Mutating a nanobody against a Streptomyces HD domain protein

The target is an HD domain-containing protein from Streptomyces, possibly one domain of a longer chain. The binding site combines its N-terminal residues, the helix that follows them, and a later helix end and loop.

Target sequence: MELRSAEELMDLLYACPPDARAHALRTAALLRRRHPADKELQVAGLVHGIGRLLRPGGVDGAADPAADAVRALLGERVSRLLRQHAAPADGRLSEEDALSLRQAAEEARAAGFDAGVLEDWRTVLELVAAGNYRLRTVD

Starting nanobody: QVQLVESGGGLVQPRGSLRLSCAASGFTFRIVVMSWYRQAPGKEREMVSTILVDVGNTNYSDSVKGRFTISRDNAKNTVYLHMNSLKPEDTAVYYCNAHAGGRQPWGQGTQVTVSS

Computed backbone of the complex, before any changes:
């Protein structure tokens, strides 16, 4: 399945279980503190768990559909970060951003702080999607 | 206008079974996530199960996993919650909810009571 709009992505995020949604928000908030200018990385943190809703049968599986689902909407970098995040840790993670995402997601799992509400991220999602569209049309 | 109508609630004995229905109308969106929530007296509303209607992918809360099954009949625009091995702790008002097109409609709810 391929997402076509930020609205469709927000619908999936809102439909996530409350604990998964809280984890996504905490992950994004941690990445925002550490990388305030890197909106793509922050958004990767926000959406990294949507594969749970998209995976047939709802089980942990070989392929994480999240990366493919967001590629057209959010761009190749966000898609790559999600793919690398889903891969087993093997010491071959060469991108510092992929390590940053994994570290933030692990820390968010243990965290209990209030990271705010999902609606505050709608504009950031729209900015990343708009930036991706302009990059594709320039080429 | 999106409308959700639940039905199928009632009184049931422990370890019994019940099927809830949620009939949806007014949806024209490509992606629809439908969910069951429940709320017991004095408690916050909690997620029970979700289904991504177009794909059929499902998720369950830990408290109902293995006992409840969510399913769909797209020809009838209806989602079901099949509840088995019911416990007194499952007593609640069960609500249907949808997420589609930026809208989050709720049904009116249907009471499920499991006698102790």
């Amino acid at each position: 399945m391929e997402l076509r709009s930020a609205e469709e992505l927000m619908d999936l995020l809102y439909a996530c279980p409350p604990d998964a949604r809280a984890h996504a928000l905490r992950t994004a908030a941690l990445l925002r503190r550490r990388h305030p200018a890197d909106k793509e990385l922050q958004v990767a943190g926000l959406v990294h768990g949507i594969g749970r809703l998209l995976r047939p049968g709802g089980v942990d599986g070989a392929a994480d559909p999240a990366a493919d689902a967001v590629r057209a909407l959010l761009g190749e970098r966000v898609s790559r970060l999600l793919r690398q995040h889903a891969a087993p840790a093997d010491g071959r993670l060469s991108e510092e951003d992929a390590l940053s995402l994994r570290q933030a997601a692990e820390e968010a799992r243990a965290a209990g702080f209030d990271a705010g509400v999902l609606e505050d991220w709608r504009t950031v999602l729209e900015l990343v999607a708009a930036g991706n569209y302009r990059l594709r049309t320039v080429d | 206008q999106v409308q959700l109508v639940e039905s199928g609630g009632g009184l049931v004995q422990p370890r019994g079974s019940l099927r809830l229905s949620c009939a949806a109308s007014g949806f024209t969106f490509r992606i629809v996530v439908m969910s069951w929530y429940r709320q017991a007296p004095g408690k916050e509303r909690e997620m029970v199960s979700t289904i991504l209607v177009d794909v059929g992918n499902t998720n369950y809360s830990d408290s109902v996993k293995g006992r409840f099954t969510i399913s769909r009949d797209n020809a009838k625009n209806t989602v079901y919650l099949h509840m088995n091995s019911l416990k007194p702790e499952d007593t609640a008002v069960y609500y249907c909810n949808a997420h589609a097109g930026g809208r989050q409609p709720w049904g009116q709810g249907t009471q499920v009571t499991v006698s102790s």

All structures and binding outcomes here are computer predictions, not measurements. Numbering is sequential along each chain, with no antibody scheme. Mutations are always in the nanobody, and each trial is compared with the parent sequence, the best design so far.

Trial 1 changes R to M at position 30 and I to M at position 31, in CDR1. R30 forms a salt bridge with target E8 and a hydrogen bond to the target's E2 backbone; I31 rests against target M1 and E8. The predicted binding outlook is strongly negative. No reliable pose emerges, perhaps because methionine cannot replace arginine's polar bonds.

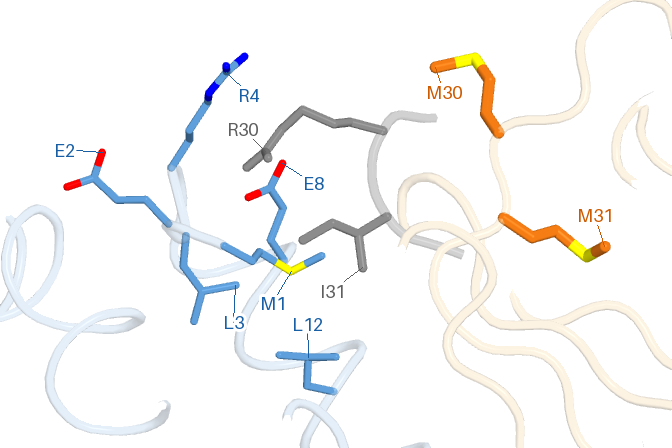
The mutations at 30 and 31, overlaid on the parent's pose near target E2 and E8, with old side chains gray, new ones orange and target residues blue. Each close-up shows one of several predicted models, with close polar atoms joined by dashes; the text follows the consensus of the predictions, so the two can differ.

Trial 2 changes L to D at position 52 in CDR2, and G to L at positions 101 and 102 in CDR3. L52 touches target M1 and L54, and both glycine backbones hydrogen-bond to target D11. Predicted recognition is far poorer than in the parent sequence. The model cannot place this variant confidently; a charge among nonpolar neighbors or crowding at D11 could be responsible.

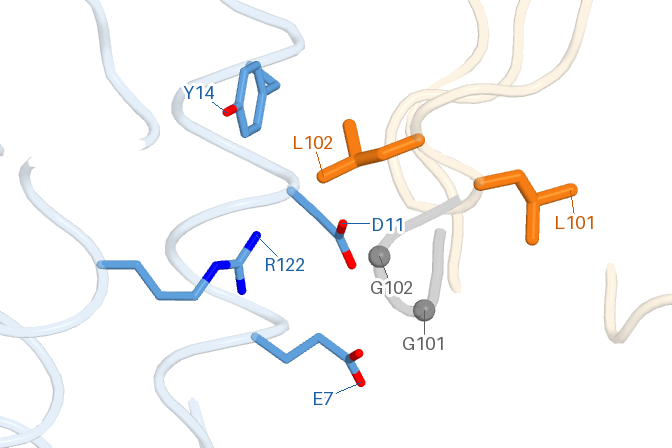
Leucines 101 and 102, overlaid on the parent's pose near target D11 and Y14.

Trial 3 changes L to W at position 52, beside target M1 and L54, and N to H at position 57. N57 hydrogen-bonds to the target backbone at R52, L53, R55 and G57. The variant is predicted to be sharply affinity-lowering. Its pose is uncertain, possibly because the two rings need too much room.

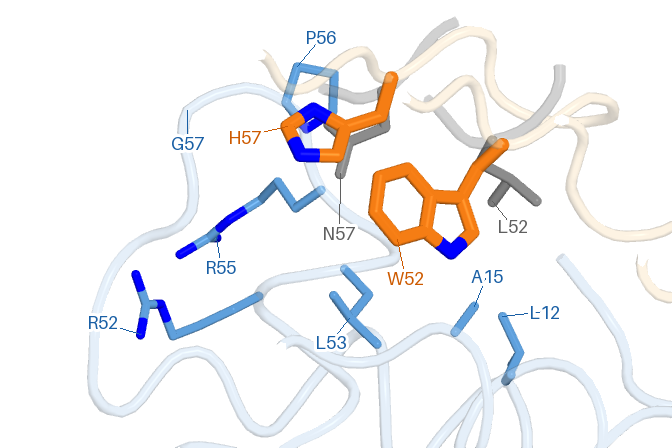
The mutations at 52 and 57 near target L12, R52 and L53.

Trial 4 changes I to P at position 31, against target M1 and E8, and R to L at position 103, which only grazes target D11. The computed outlook for binding is much worse. No dependable pose is found, and proline may distort CDR1.

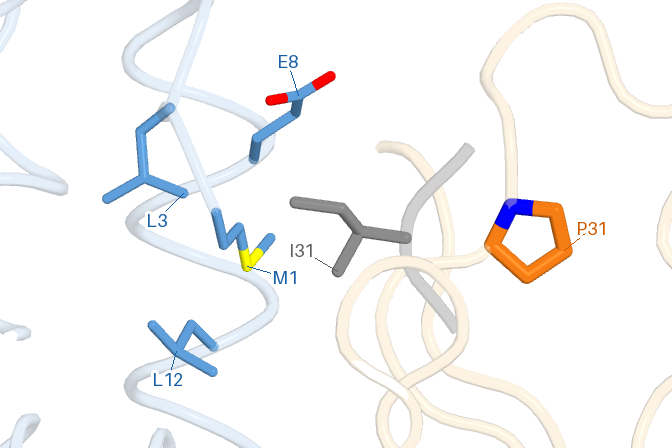
Proline 31 near target M1 and E8.

Trial 5 changes R to P at position 30, the partner of target E2 and E8, and N to M at position 59, which hydrogen-bonds to the target's R52 backbone. Modelled recognition falls far below the parent's. The pose is unresolved, plausibly because neither replacement offers a polar side chain.

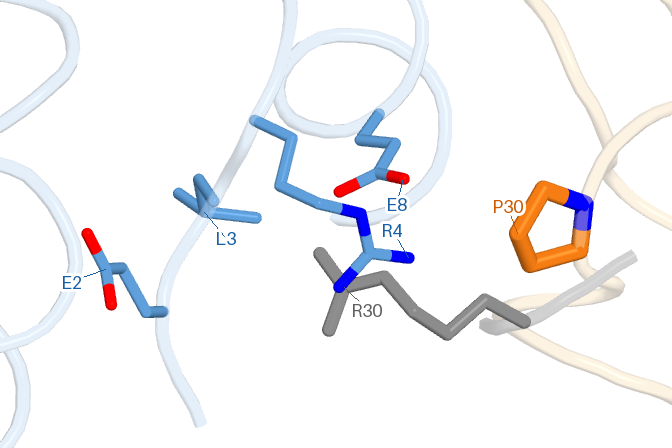
Proline 30 near target E2, R4 and E8.

Trial 6 changes V to S at position 33, against target A15, and L to I at position 52, against target M1 and L54. The variant is predicted to be affinity-enhancing and becomes the parent sequence. S33 only brushes A15, while I52 and the nanobody's V32 now pack against target L12. The smaller serine and reshaped hydrophobic side chain may let the loops settle onto the helix, though their contributions cannot be separated.

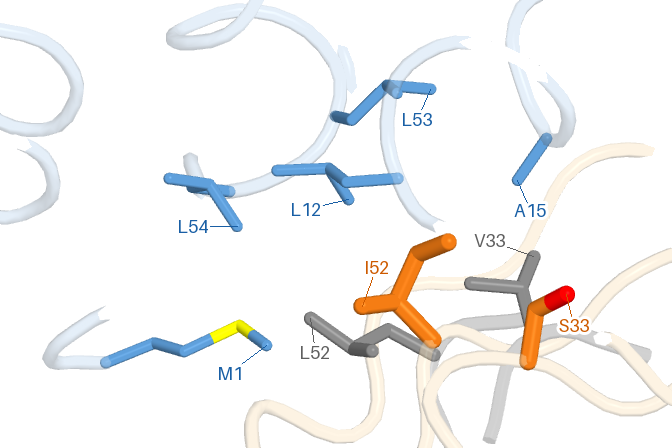
The mutations at 33 and 52 near target L12 and A15.

Trial 7 changes S to Y at position 33, V to E at position 55 and R to D at position 103. The old residues respectively skim target A15, pack against L54 and graze D11. The predicted binding outlook is strongly negative. Y33 reaches target D11, Y14 and A15, and E55 bonds to the target's M1 and R55 backbones, but D103 makes no steady contact. The nanobody's H99 loses target Y14, suggesting that tyrosine displaces a neighbor.

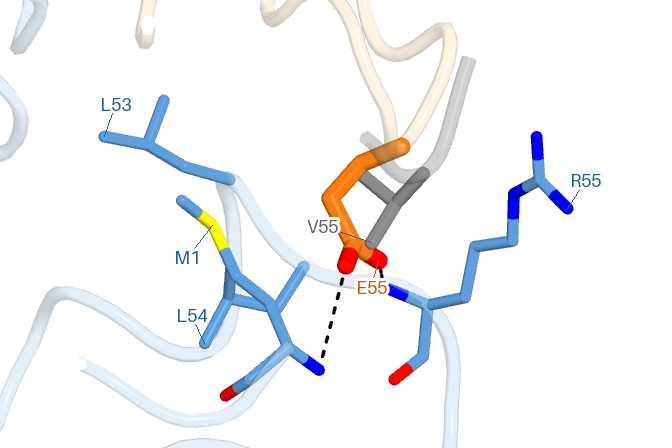
Glutamate 55 near target M1, L54 and R55.

Trial 8 changes F to Y at position 29, V to I at position 55 and G to L at position 101. F29 has no lasting target contact, V55 meets target L54, and G101 bonds to target D11. Predicted recognition is much poorer than the parent's. No convincing pose remains; as in trial 2, leucine 101 may crowd D11.

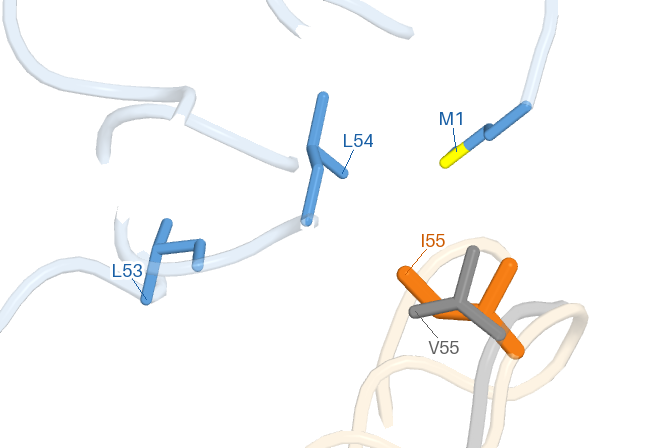
Isoleucine 55 near target M1, L53 and L54.

Trial 9 changes V to I at position 55, against target L54, and N to R at position 57, which bonds to the target's R52, L53 and R55 backbones. The pair is computed to be strongly affinity-lowering. I55 keeps its contact, but R57 loses those hydrogen bonds. Arginine is probably too long here, and nearby target arginines may repel it.

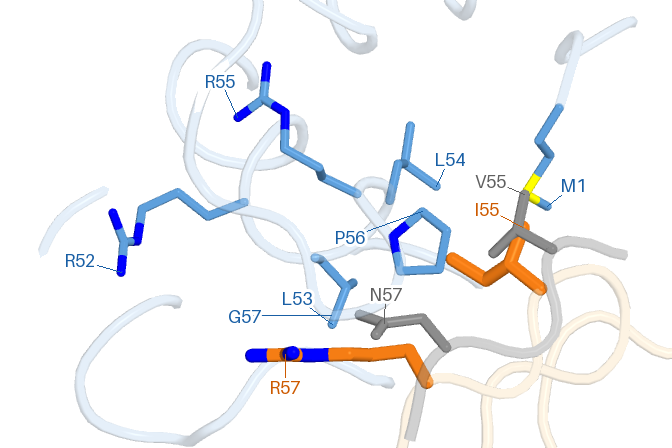
The mutations at 55 and 57 near target R52, L54 and R55.

Trial 10 changes F to D at position 29, S to L at position 33 and V to S at position 55. F29 makes no steady target contact, S33 skims target A15, and V55 meets target L54. The modelled binding outlook is far worse. L33 packs against A15 and S55 bonds to the target's L53 backbone, but the nanobody's G101 loses its bond to target D11 and H99 loses target Y14. Bulk at 33 may again disturb CDR3.

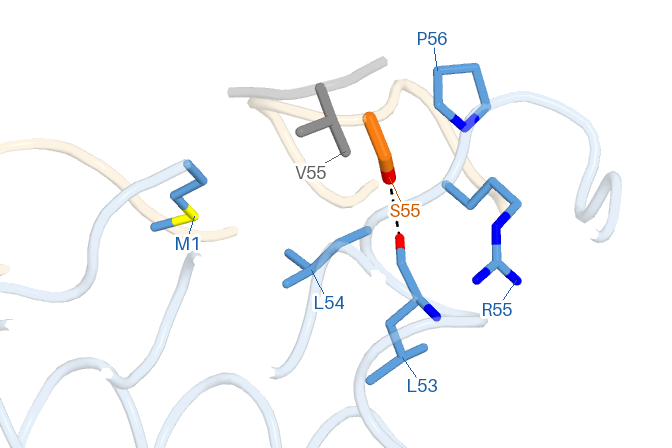
Serine 55 near target L53 and L54.

Trial 11 changes F to M at position 29, H to Y at position 99 and A to G at position 100. F29 lacks steady target contacts, H99 lies against target D11 and Y14, and A100 grazes D11. Predicted recognition is far weaker than the parent's. The new residues make much the same contacts, and although the nanobody's R30 loses some packing, the contacts do not explain the drop.

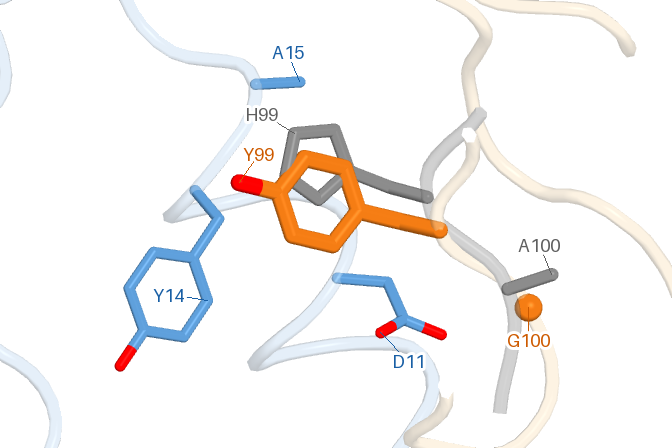
The mutations at 99 and 100 near target D11 and Y14.

Trial 12 changes R to K at position 30, the partner of target E2 and E8, and I back to L at position 52, against target L12. The variant is predicted to be heavily affinity-lowering. It has no reliable pose. Since leucine 52 allowed one at the start, suspicion falls on lysine, which keeps arginine's charge but lacks its broad hydrogen-bonding tip.

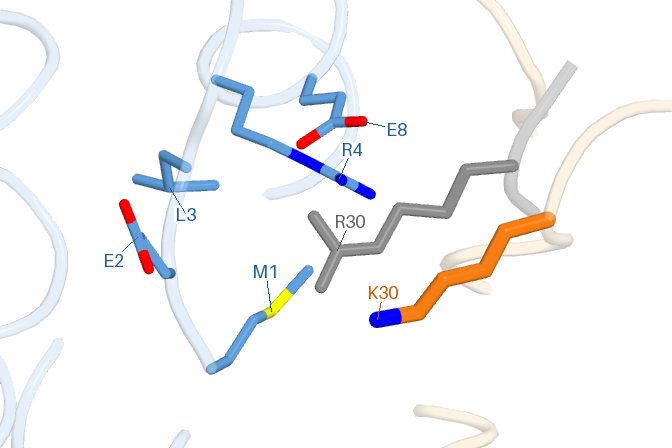
Lysine 30 near target E2 and E8.

Trial 13 changes R to V at position 30 and G to A at position 102, whose old residues bond to target E2 and E8, and to target D11, respectively. The computed binding outlook is very unfavorable. The pose is again uncertain; valine cannot form the salt bridge, and alanine may strain CDR3.

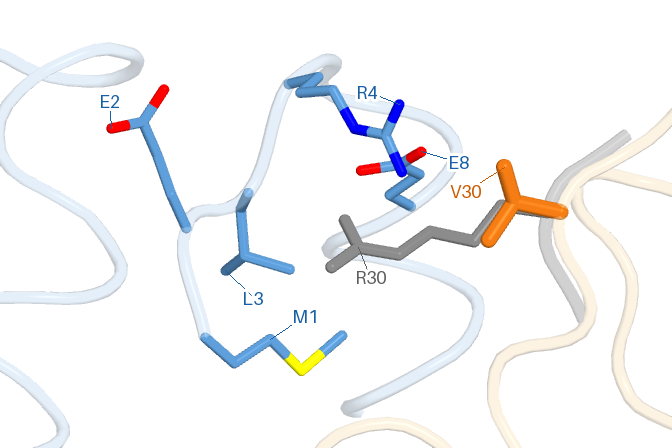
Valine 30, overlaid on the parent's pose near target E2 and E8.

Trial 14 changes V to L at position 32, which contacts target M1, E8, D11 and L12, and I to M at position 52, also against L12. Modelled recognition is far below the parent's. No trustworthy pose appears, suggesting that this patch needs a particular shape as well as hydrophobicity.

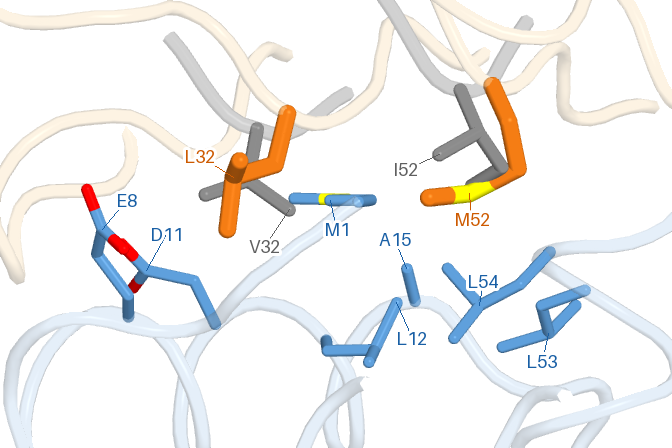
The mutations at 32 and 52 near target M1 and L12.

Trial 15 changes V to T at position 32, against target M1, E8, D11 and L12, and D to E at position 54, against target M1. The variant is predicted to be affinity-lowering. E54 keeps its contact, while T32 retains only D11 and L12. A hydroxyl probably suits this snug spot less well than a methyl group.

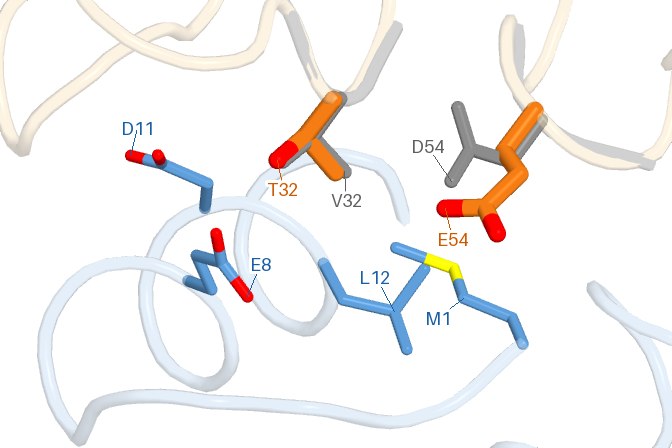
The mutations at 32 and 54 near target M1 and L12.

Trial 16 changes N to T at position 57, which bonds to the target's R52, L53 and R55 backbones, and H to R at position 99, against target D11 and Y14. The predicted binding outlook is positive, and both mutations enter the parent sequence. T57 keeps the L53 bond and packs against target L53 and P56, while R99 keeps histidine's partners. Compact threonine may fit the loop better, or arginine's charge may complement D11.

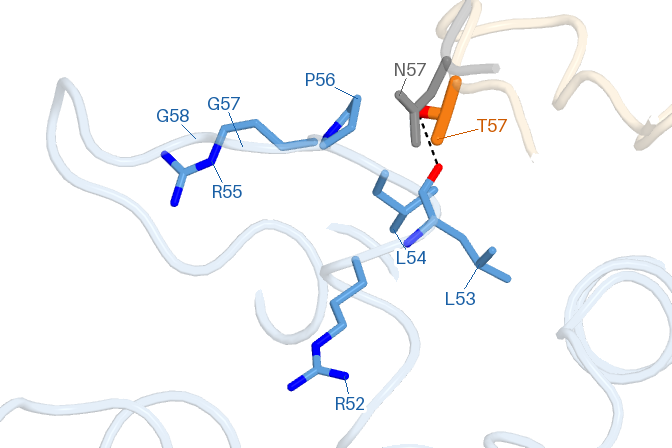
Threonine 57 near target L53 and P56.

Trial 17 changes D to E at position 54, A to S at position 100 and Q to G at position 104. D54 touches target M1, A100 grazes target D11, and Q104 has no steady target contact. Predicted recognition improves over the parent sequence, and all three mutations are kept. Their own contacts are unchanged, but the nanobody's R99 gains a salt bridge with D11 and I52 reaches target L53, while R30 loses some packing. The benefit may come indirectly, through loop positioning.

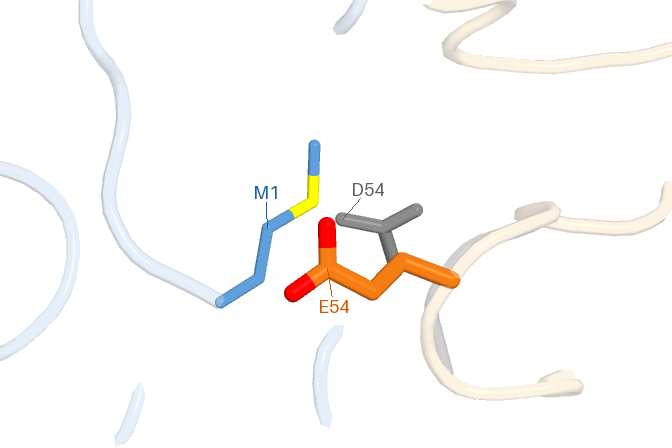
Glutamate 54 beside target M1.

The trial 17 variant is the best overall, with a confidently modelled interface and far better predicted binding than the start. It carries S33, I52, E54, T57, R99, S100 and G104.

Final nanobody: QVQLVESGGGLVQPRGSLRLSCAASGFTFRIVSMSWYRQAPGKEREMVSTIIVEVGTTNYSDSVKGRFTISRDNAKNTVYLHMNSLKPEDTAVYYCNARSGGRGPWGQGTQVTVSS

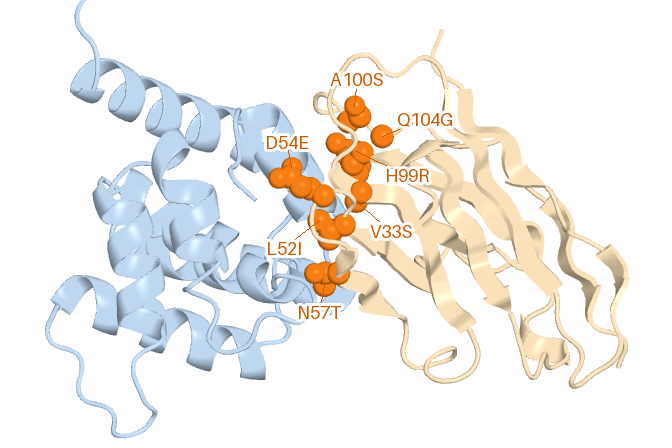
The final complex, with the target pale blue, the nanobody pale orange and the changed side chains as orange spheres.

Because mutations came in groups, the preferences at individual positions are inferences. The predictions favor arginine at nanobody position 30, bonding to target E2 and E8, and arginine at 99, against target D11 and Y14, with glycines at 101 and 102 presenting their backbones to D11. Between the polar anchors, they favor compact hydrophobic side chains: V32 and I52 on target L12, and V55 on target L54. Position 57 suits a short hydrogen-bonding side chain facing the target's L53 backbone. They disfavor replacing R30, even with lysine, adding bulk at 33, 57, 101 or 102, and putting proline at 30 or 31.